Side-chain swaps in a nanobody against an ABM domain-containing protein

The target, an ABM domain-containing protein: MYKIRRVYRSKAGEAANLARLVYEQAKIYRDSGHRGEFTVSYNGYTLPGEQNMVILEWQDDKIMSPMRTGNNRPFEGIEAGLKFRPLIESQHIEFFEMIDPATMGDSCFI

The starting nanobody, numbered sequentially along its chain: QVQLQESGGGLVQPGGSLRLSCAASGTLNDDYGIGWYRQAPGKERELVASIFAGAIIEYAESVEGRFTISRDNVKNTLYLQMNSLKPEDTAMYYCRDGYYESWGQGTQVTVSS

This is the structural model for those sequences.
Amino acid sequence: MYKIRRVYRSKAGEAANLARLVYEQAKIYRDSGHRGEFTVSYNGYTLPGEQNMVILEWQDDKIMSPMRTGNNRPFEGIEAGLKFRPLIESQHIEFFEMIDPATMGDSCFI
Amino acid sequence: QVQLQESGGGLVQPGGSLRLSCAASGTLNDDYGIGWYRQAPGKERELVASIFAGAIIEYAESVEGRFTISRDNVKNTLYLQMNSLKPEDTAMYYCRDGYYESWGQGTQVTVSS
């Protein structure tokens, strides 16, 4: 099981707007069955840490290219993405393995 | 907006090699994938090779071991090295950036005796 994260850095003052639009795209993908449950979080300028940041996270058993054959993204999700692209200064994607204590450690720590 | 321009296609004999290039007008971002597609006459466009997230490289089964995708980040150029070419590789080859949903104009590869 992987945790997948898209990190968006917004133009100054646009983090809340970007977060809302990223949420709407992710909701379209979830509601159509294209992707699973997700969270969207942001730091505008009122919290410690890096400002103007939006974090989208979801989980998947596989890491697959968005360009893969048969990846039929719903049109409404593509349109939603076009709306928020102008608010982005930079973005990247991150991948994490989720720990499963029940299977990782029991036989190794006796 | 990113503009893509393919080059390096041509006529080649079976067993020959070609190197395709895709010059981009801006930074190629692989967070949504970047790669090569091809379309043979009467067939749907199919993925040939892609790079995703800097390290995940995928090939179509029909080209694995013969084709190599690579990129030059300084030149903003994507490459496809095609070795051991077969008549079945005859197609129009397209470069694509998954973030912008852009297609290039295509470059024809013809493998014929």

Every structure and binding outcome here is a computer prediction, and none comes from an assay.

1. Is a nanobody with Arg96 to Ser and Tyr99 to Ser, both in CDR3, better than, worse than or tied with the starting design? Worse, by prediction, so the start remains the incumbent, our best design so far. Arg96 lies against the target's Met67, while Tyr99 hydrogen-bonds to the target's Gln91 and, through its backbone, to Arg85. The mutant has no reliable pose. Shrinking both side chains may cost more than is gained by removing a positive charge near the target's Arg73.

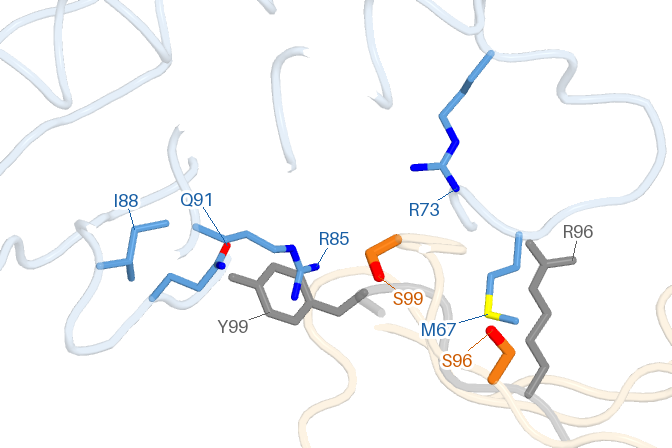
Arg96 to Ser and Tyr99 to Ser near target Met67, Arg73, Arg85 and Gln91, with old side chains gray, new ones orange and target residues blue. Throughout, dashed lines are the polar contacts of just the one model drawn; the text follows the consensus of the predictions, so the two can differ.

2. With Ala53 to Pro in CDR2 and Tyr100 to Lys in CDR3, is predicted binding stronger or weaker? Much weaker, with no dependable placement. Ala53 rests on the target's Phe95, and Tyr100 grazes its Arg85. Proline could distort the loop, and lysine could be repelled by the arginine.

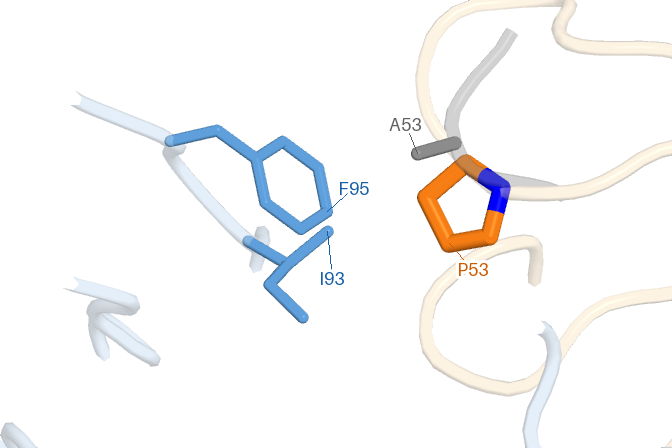
Ala53 to Pro, overlaid on the earlier design's pose, with target Ile93 and Phe95.

3. Is binding preserved, improved or reduced after Asn29 to Asp and Ile34 to Val in CDR1? Reduced, the model predicts. The original residues only brush the target, at Gln91 and Met67 respectively, yet the mutant cannot be placed with confidence. Such faint contacts do not explain the loss.

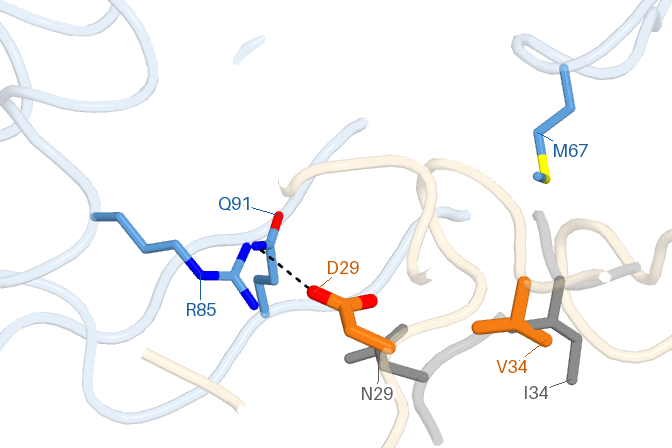
Asn29 to Asp and Ile34 to Val, with target Met67, Arg85 and Gln91.

4. Would Tyr32 to Val in CDR1, with Ser50 to Arg in CDR2, be expected to raise or lower binding? Lower it, most likely by a lot, and the pose becomes uncertain. Tyr32 lies against the target's Arg6 and hydrogen-bonds to its Gln91, a bond valine's side chain cannot make. Ser50 sits at the edge of the target's Ser65 and Met67, where arginine may not fit.

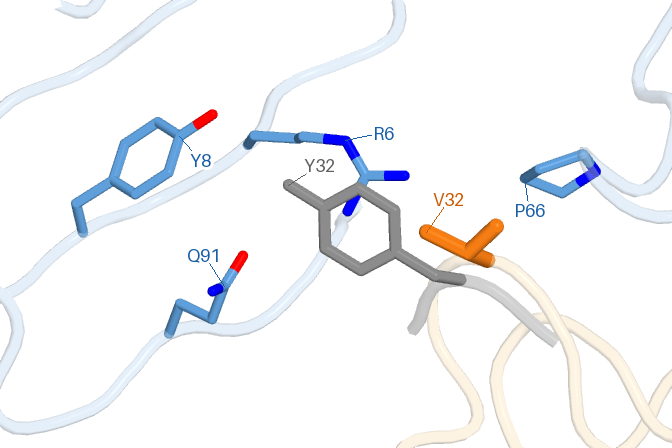
Tyr32 to Val, overlaid on the earlier design's pose, with target Arg6, Tyr8 and Gln91.

5. What is the net effect of Gly33 to Pro in CDR1 and Phe52 to Ile in CDR2? A large predicted loss, leaving no trustworthy pose. Phe52 spreads across the target's Met64, Ser65, Pro66, Ile93 and Phe95, a largely hydrophobic patch that isoleucine may cover poorly. Gly33 hardly meets the target's Met67, but proline there could strain the backbone.

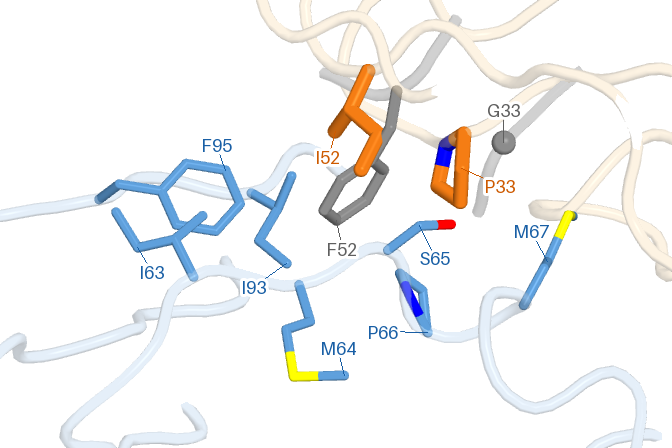
Gly33 to Pro and Phe52 to Ile, with target Met64 through Met67, Ile93 and Phe95.

6. Which binds more tightly, the incumbent or a mutant with Asp31 to His in CDR1 and Phe52 to Arg? The incumbent, by a wide computed margin. Asp31 nestles against the target's His92 and Ile93, and its backbone hydrogen-bonds to the target's Arg6. The mutant's pose is unresolved, but histidine may crowd that spot, and arginine would bring a charge onto the hydrophobic patch.

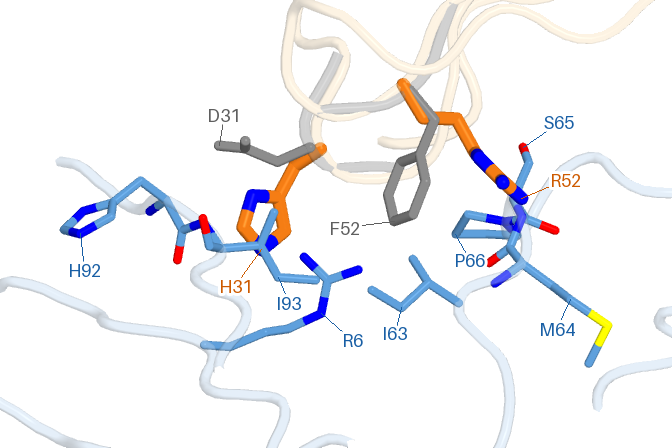
Asp31 to His and Phe52 to Arg, overlaid on the earlier design's pose, with target Arg6, Met64, Pro66, His92 and Ile93.

7. Better, worse or a tie: Ile56 to Val in CDR2 with Tyr99 to Phe? Far better, by prediction, and both swaps pass into a new incumbent. Phe99 gives up the hydrogen bond to the target's Gln91, keeps the backbone bond to Arg85, and now lies against Arg85, Ile88 and Gln91. Val56 has less contact with the target's Ile63 than isoleucine had. Elsewhere, the nanobody's Tyr32 moves its hydrogen bond from target Gln91 to Tyr8, Glu101 gains contact with target Leu82, and Ser50 replaces Tyr37 in pressing on target Met67. A ring without a hydroxyl plausibly settles better beside Ile88, though neither swap is tested alone.

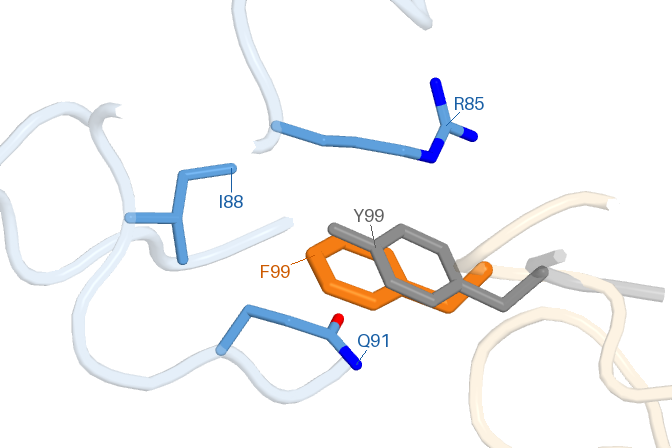
Tyr99 to Phe, with target Arg85, Ile88 and Gln91.

8. Do Phe52 to Tyr and Ala53 to Met make predicted binding stronger or weaker? Much weaker, and no convincing pose emerges. Both swaps add bulk where the incumbent already meets the target's Phe95. Crowding is a reasonable guess, but this pair cannot tell us which swap is responsible.

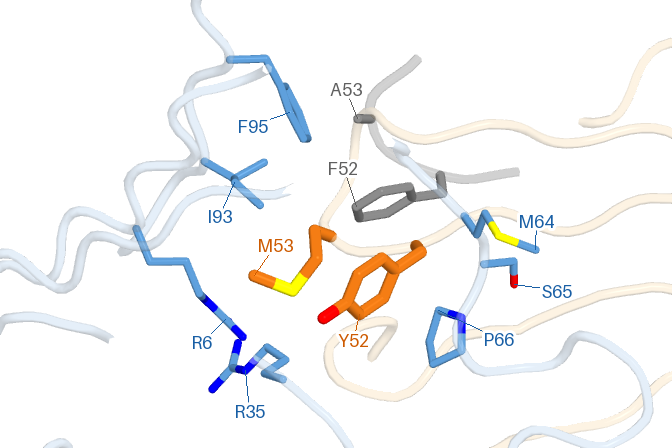
Phe52 to Tyr and Ala53 to Met, with target Met64, Ser65, Pro66, Ile93 and Phe95.

9. Do Ser50 to Thr and Arg96 to Leu preserve, improve or reduce binding? They sharply reduce it in the prediction, with the pose left in doubt. Both incumbent residues touch the target's Met67, and branched replacements may fit poorly around it. For a second time, a mutant that removes the positive charge near the target's Arg73 fares worse.

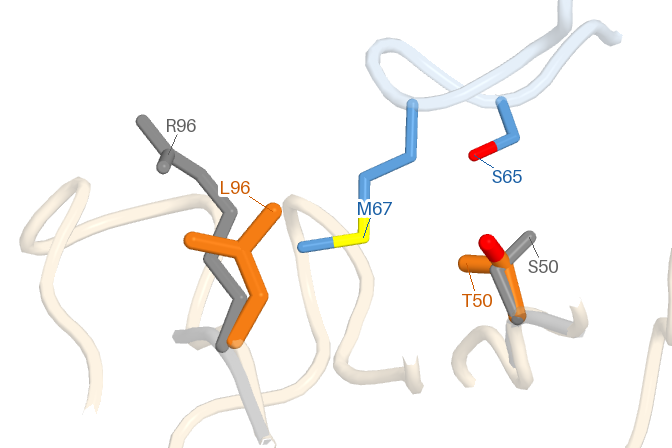
Ser50 to Thr and Arg96 to Leu, overlaid on the earlier design's pose, with target Ser65 and Met67.

10. Should we expect Ile34 to Trp and Val56 to His to raise or lower binding? Lower it, probably steeply. The incumbent's residues merely skim the target's Met67 and Ile63, and the mutant has no reliable placement, so contacts say little. Tryptophan might disturb the nanobody's own packing.

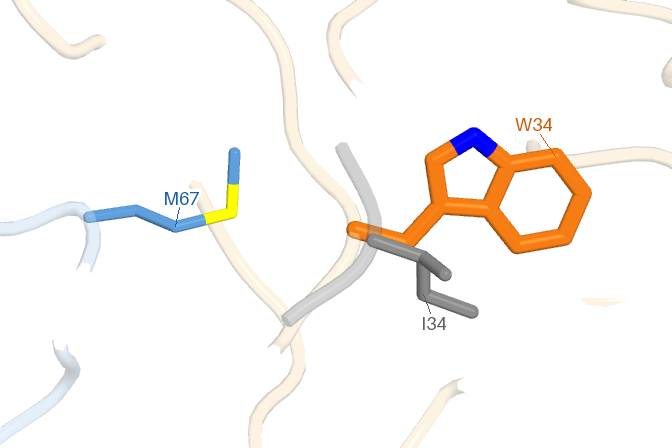
Ile34 to Trp, with target Met67.

11. What net change follows Glu58 to Leu in CDR2 and Tyr100 to Trp? Essentially none is predicted, and neither swap is kept. Leu58 leans on the target's Arg68, which glutamate only grazed. Trp100 lies against the target's Arg85, whereas tyrosine just brushed its Leu82. Both positions seem to accept these side chains, but added contact need not improve a design.

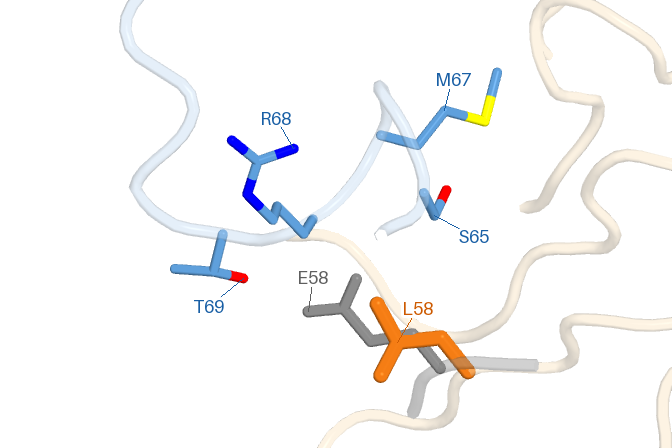
Glu58 to Leu, with target Ser65, Met67, Arg68 and Thr69.

12. Set a mutant with Asp31 to Ser and Phe52 to Tyr beside the incumbent: which binds more tightly? The mutant does, in the model, and it takes over with both swaps. Ser31 keeps aspartate's contacts and adds a hydrogen bond to the backbone of the target's Ile93, which a small hydroxyl side chain suits. Tyr52 covers the same patch as phenylalanine, and the framework's Tyr37 again presses on the target's Met67. The new bond may explain the gain, though the swaps are not separated. Since tyrosine is tolerated here, suspicion for mutant 8 shifts toward Met53.

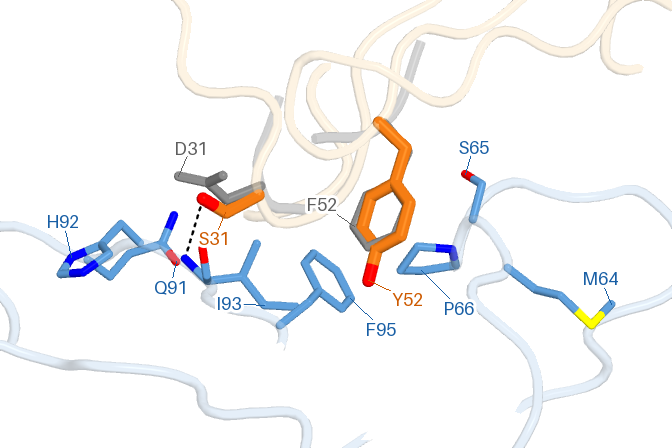
Asp31 to Ser and Phe52 to Tyr, with target Met64, Pro66, His92, Ile93 and Phe95.

13. How would you rate Asn29 to Gln with Tyr100 to Leu: better, worse or tied? Worse, as computed. In this incumbent Asn29 hydrogen-bonds to the backbone of the target's Gln91, and the longer glutamine loses that bond. Leu100 only skims the target's Arg85, and the neighboring Phe99 slips off Gln91. Side-chain length at 29, the missing ring at 100, or both may matter.

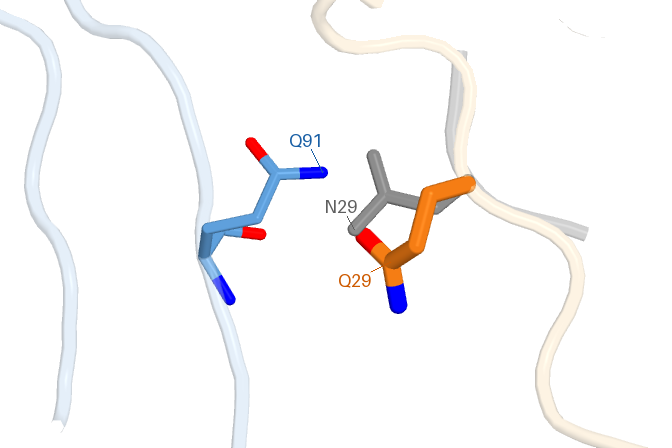
Asn29 to Gln, with target Gln91.

14. Stronger or weaker, with Phe99 to Met and Tyr100 to Lys? Predicted binding is far weaker. Met99 still holds the target's Arg85 but loses Ile88 and Gln91, while Lys100 hardly meets Arg85. Ser31 loses its bond to target Ile93, and Arg96 leaves target Met67, which the nanobody's Leu47 now touches. Such scattered changes suggest that the whole nanobody shifts.

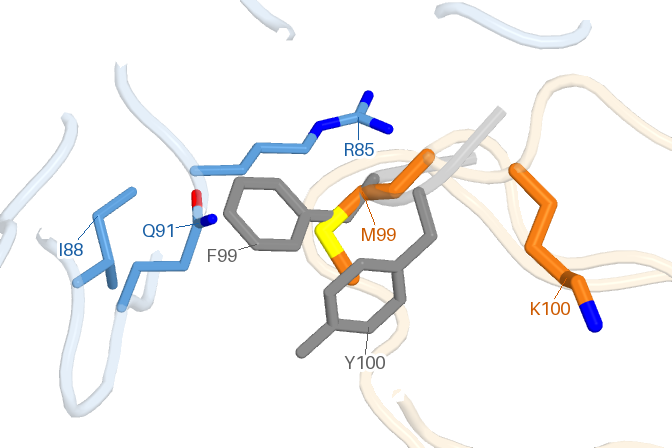
Phe99 to Met and Tyr100 to Lys, with target Arg85, Ile88 and Gln91.

15. Is binding preserved, improved or reduced by Ala53 to His and Phe99 to Val? Greatly reduced, by prediction, with no credible pose. Valine probably cannot span the target's Arg85, Ile88 and Gln91 as the ring does. Histidine, like methionine before it, may be too large beside the target's Phe95.

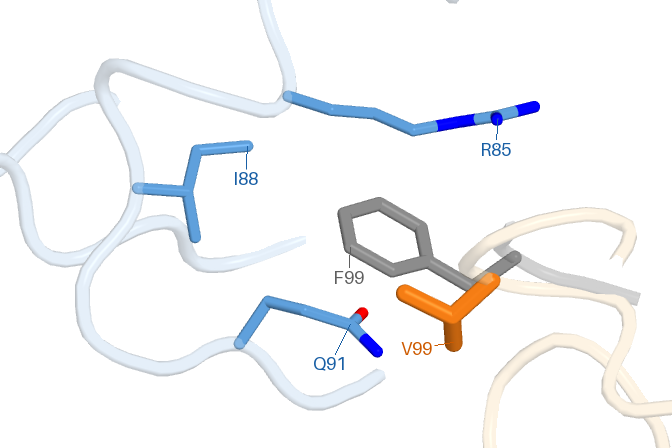
Phe99 to Val, overlaid on the earlier design's pose, with target Arg85, Ile88 and Gln91.

16. Are Tyr32 to Gln and Tyr100 to Ile likely to raise or lower binding? Lower it, and heavily, the model says. Gln32 still lies against the target's Arg6 and Gln91, but hydrogen-bonds to Gln91 in place of Tyr8. Ile100 barely reaches the target's Arg85. Ser31 loses its bond to target Ile93, and Tyr37's bond and Arg96's contact with target Met67 both go, as Leu47 moves in. Losing either ring could be what unsettles the interface.

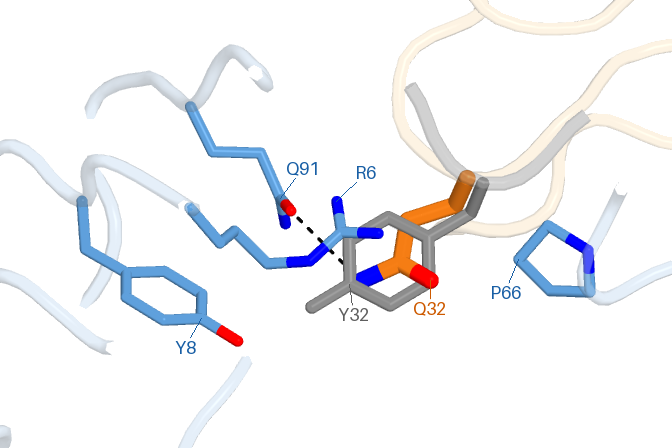
Tyr32 to Gln, with target Arg6, Tyr8 and Gln91.

17. What is the net effect of Phe99 to Tyr with Tyr100 to Arg? A large computed loss. Tyr99 keeps the target's Arg85 but not Ile88 or Gln91, and Arg100 sits at the fringe of the like-charged Arg85. Once more Ser31 loses its bond to target Ile93, and Leu47 replaces Arg96 on target Met67. Mutants 14, 16 and 17 share this pattern and all lack a ring at 100, hinting that the ring helps hold CDR3 in shape despite touching the target so lightly.

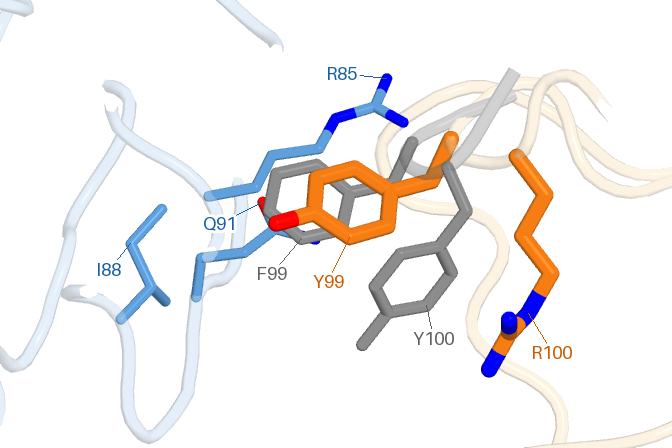
Phe99 to Tyr and Tyr100 to Arg, with target Arg85, Ile88 and Gln91.

The best design overall is mutant 12, carrying Asp31 to Ser, Phe52 to Tyr, Ile56 to Val and Tyr99 to Phe. It is predicted to bind far better than the start, although its modelled interface is only moderately confident.

Its sequence: QVQLQESGGGLVQPGGSLRLSCAASGTLNDSYGIGWYRQAPGKERELVASIYAGAVIEYAESVEGRFTISRDNVKNTLYLQMNSLKPEDTAMYYCRDGFYESWGQGTQVTVSS

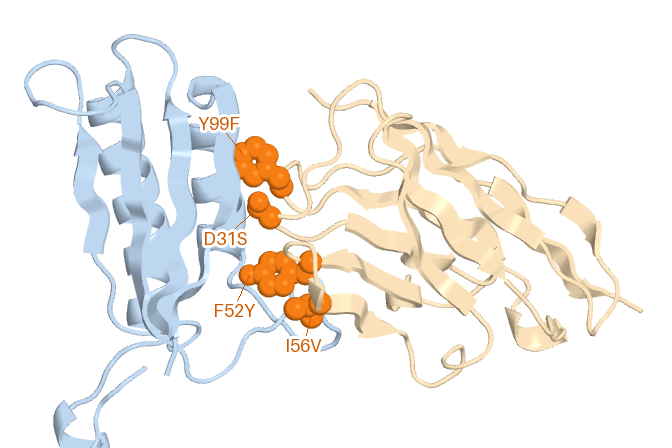
The whole final complex, with the target pale blue, the nanobody pale orange and side chains that differ from the start as orange spheres.

So what does this target want from a binder? The predictions favor aromatic rings at three nanobody positions: Tyr32 against the target's Arg6, Tyr8 and Gln91; Tyr or Phe at 52 over its Met64 to Pro66, Ile93 and Phe95; and Phe99 against its Arg85, Ile88 and Gln91. They favor short polar residues, Asn29 and Ser31, for bonding to the target's backbone at Gln91 and Ile93, and a small Ala53 beside its Phe95. The best design also keeps Tyr37, Ser50 and Arg96 around the target's Met67, a salt bridge from Glu101 to the target's Arg73, and a ring at 100, where Trp also seems acceptable.

Since every swap comes paired with another, the warnings are inferences. The predictions disfavor replacing those rings with non-aromatic side chains, placing positive charge at 100 near the target's Arg85, adding bulk at 50 or 53, and putting proline at 33 or 53. They also give no support to removing Arg96 merely because a like charge lies nearby.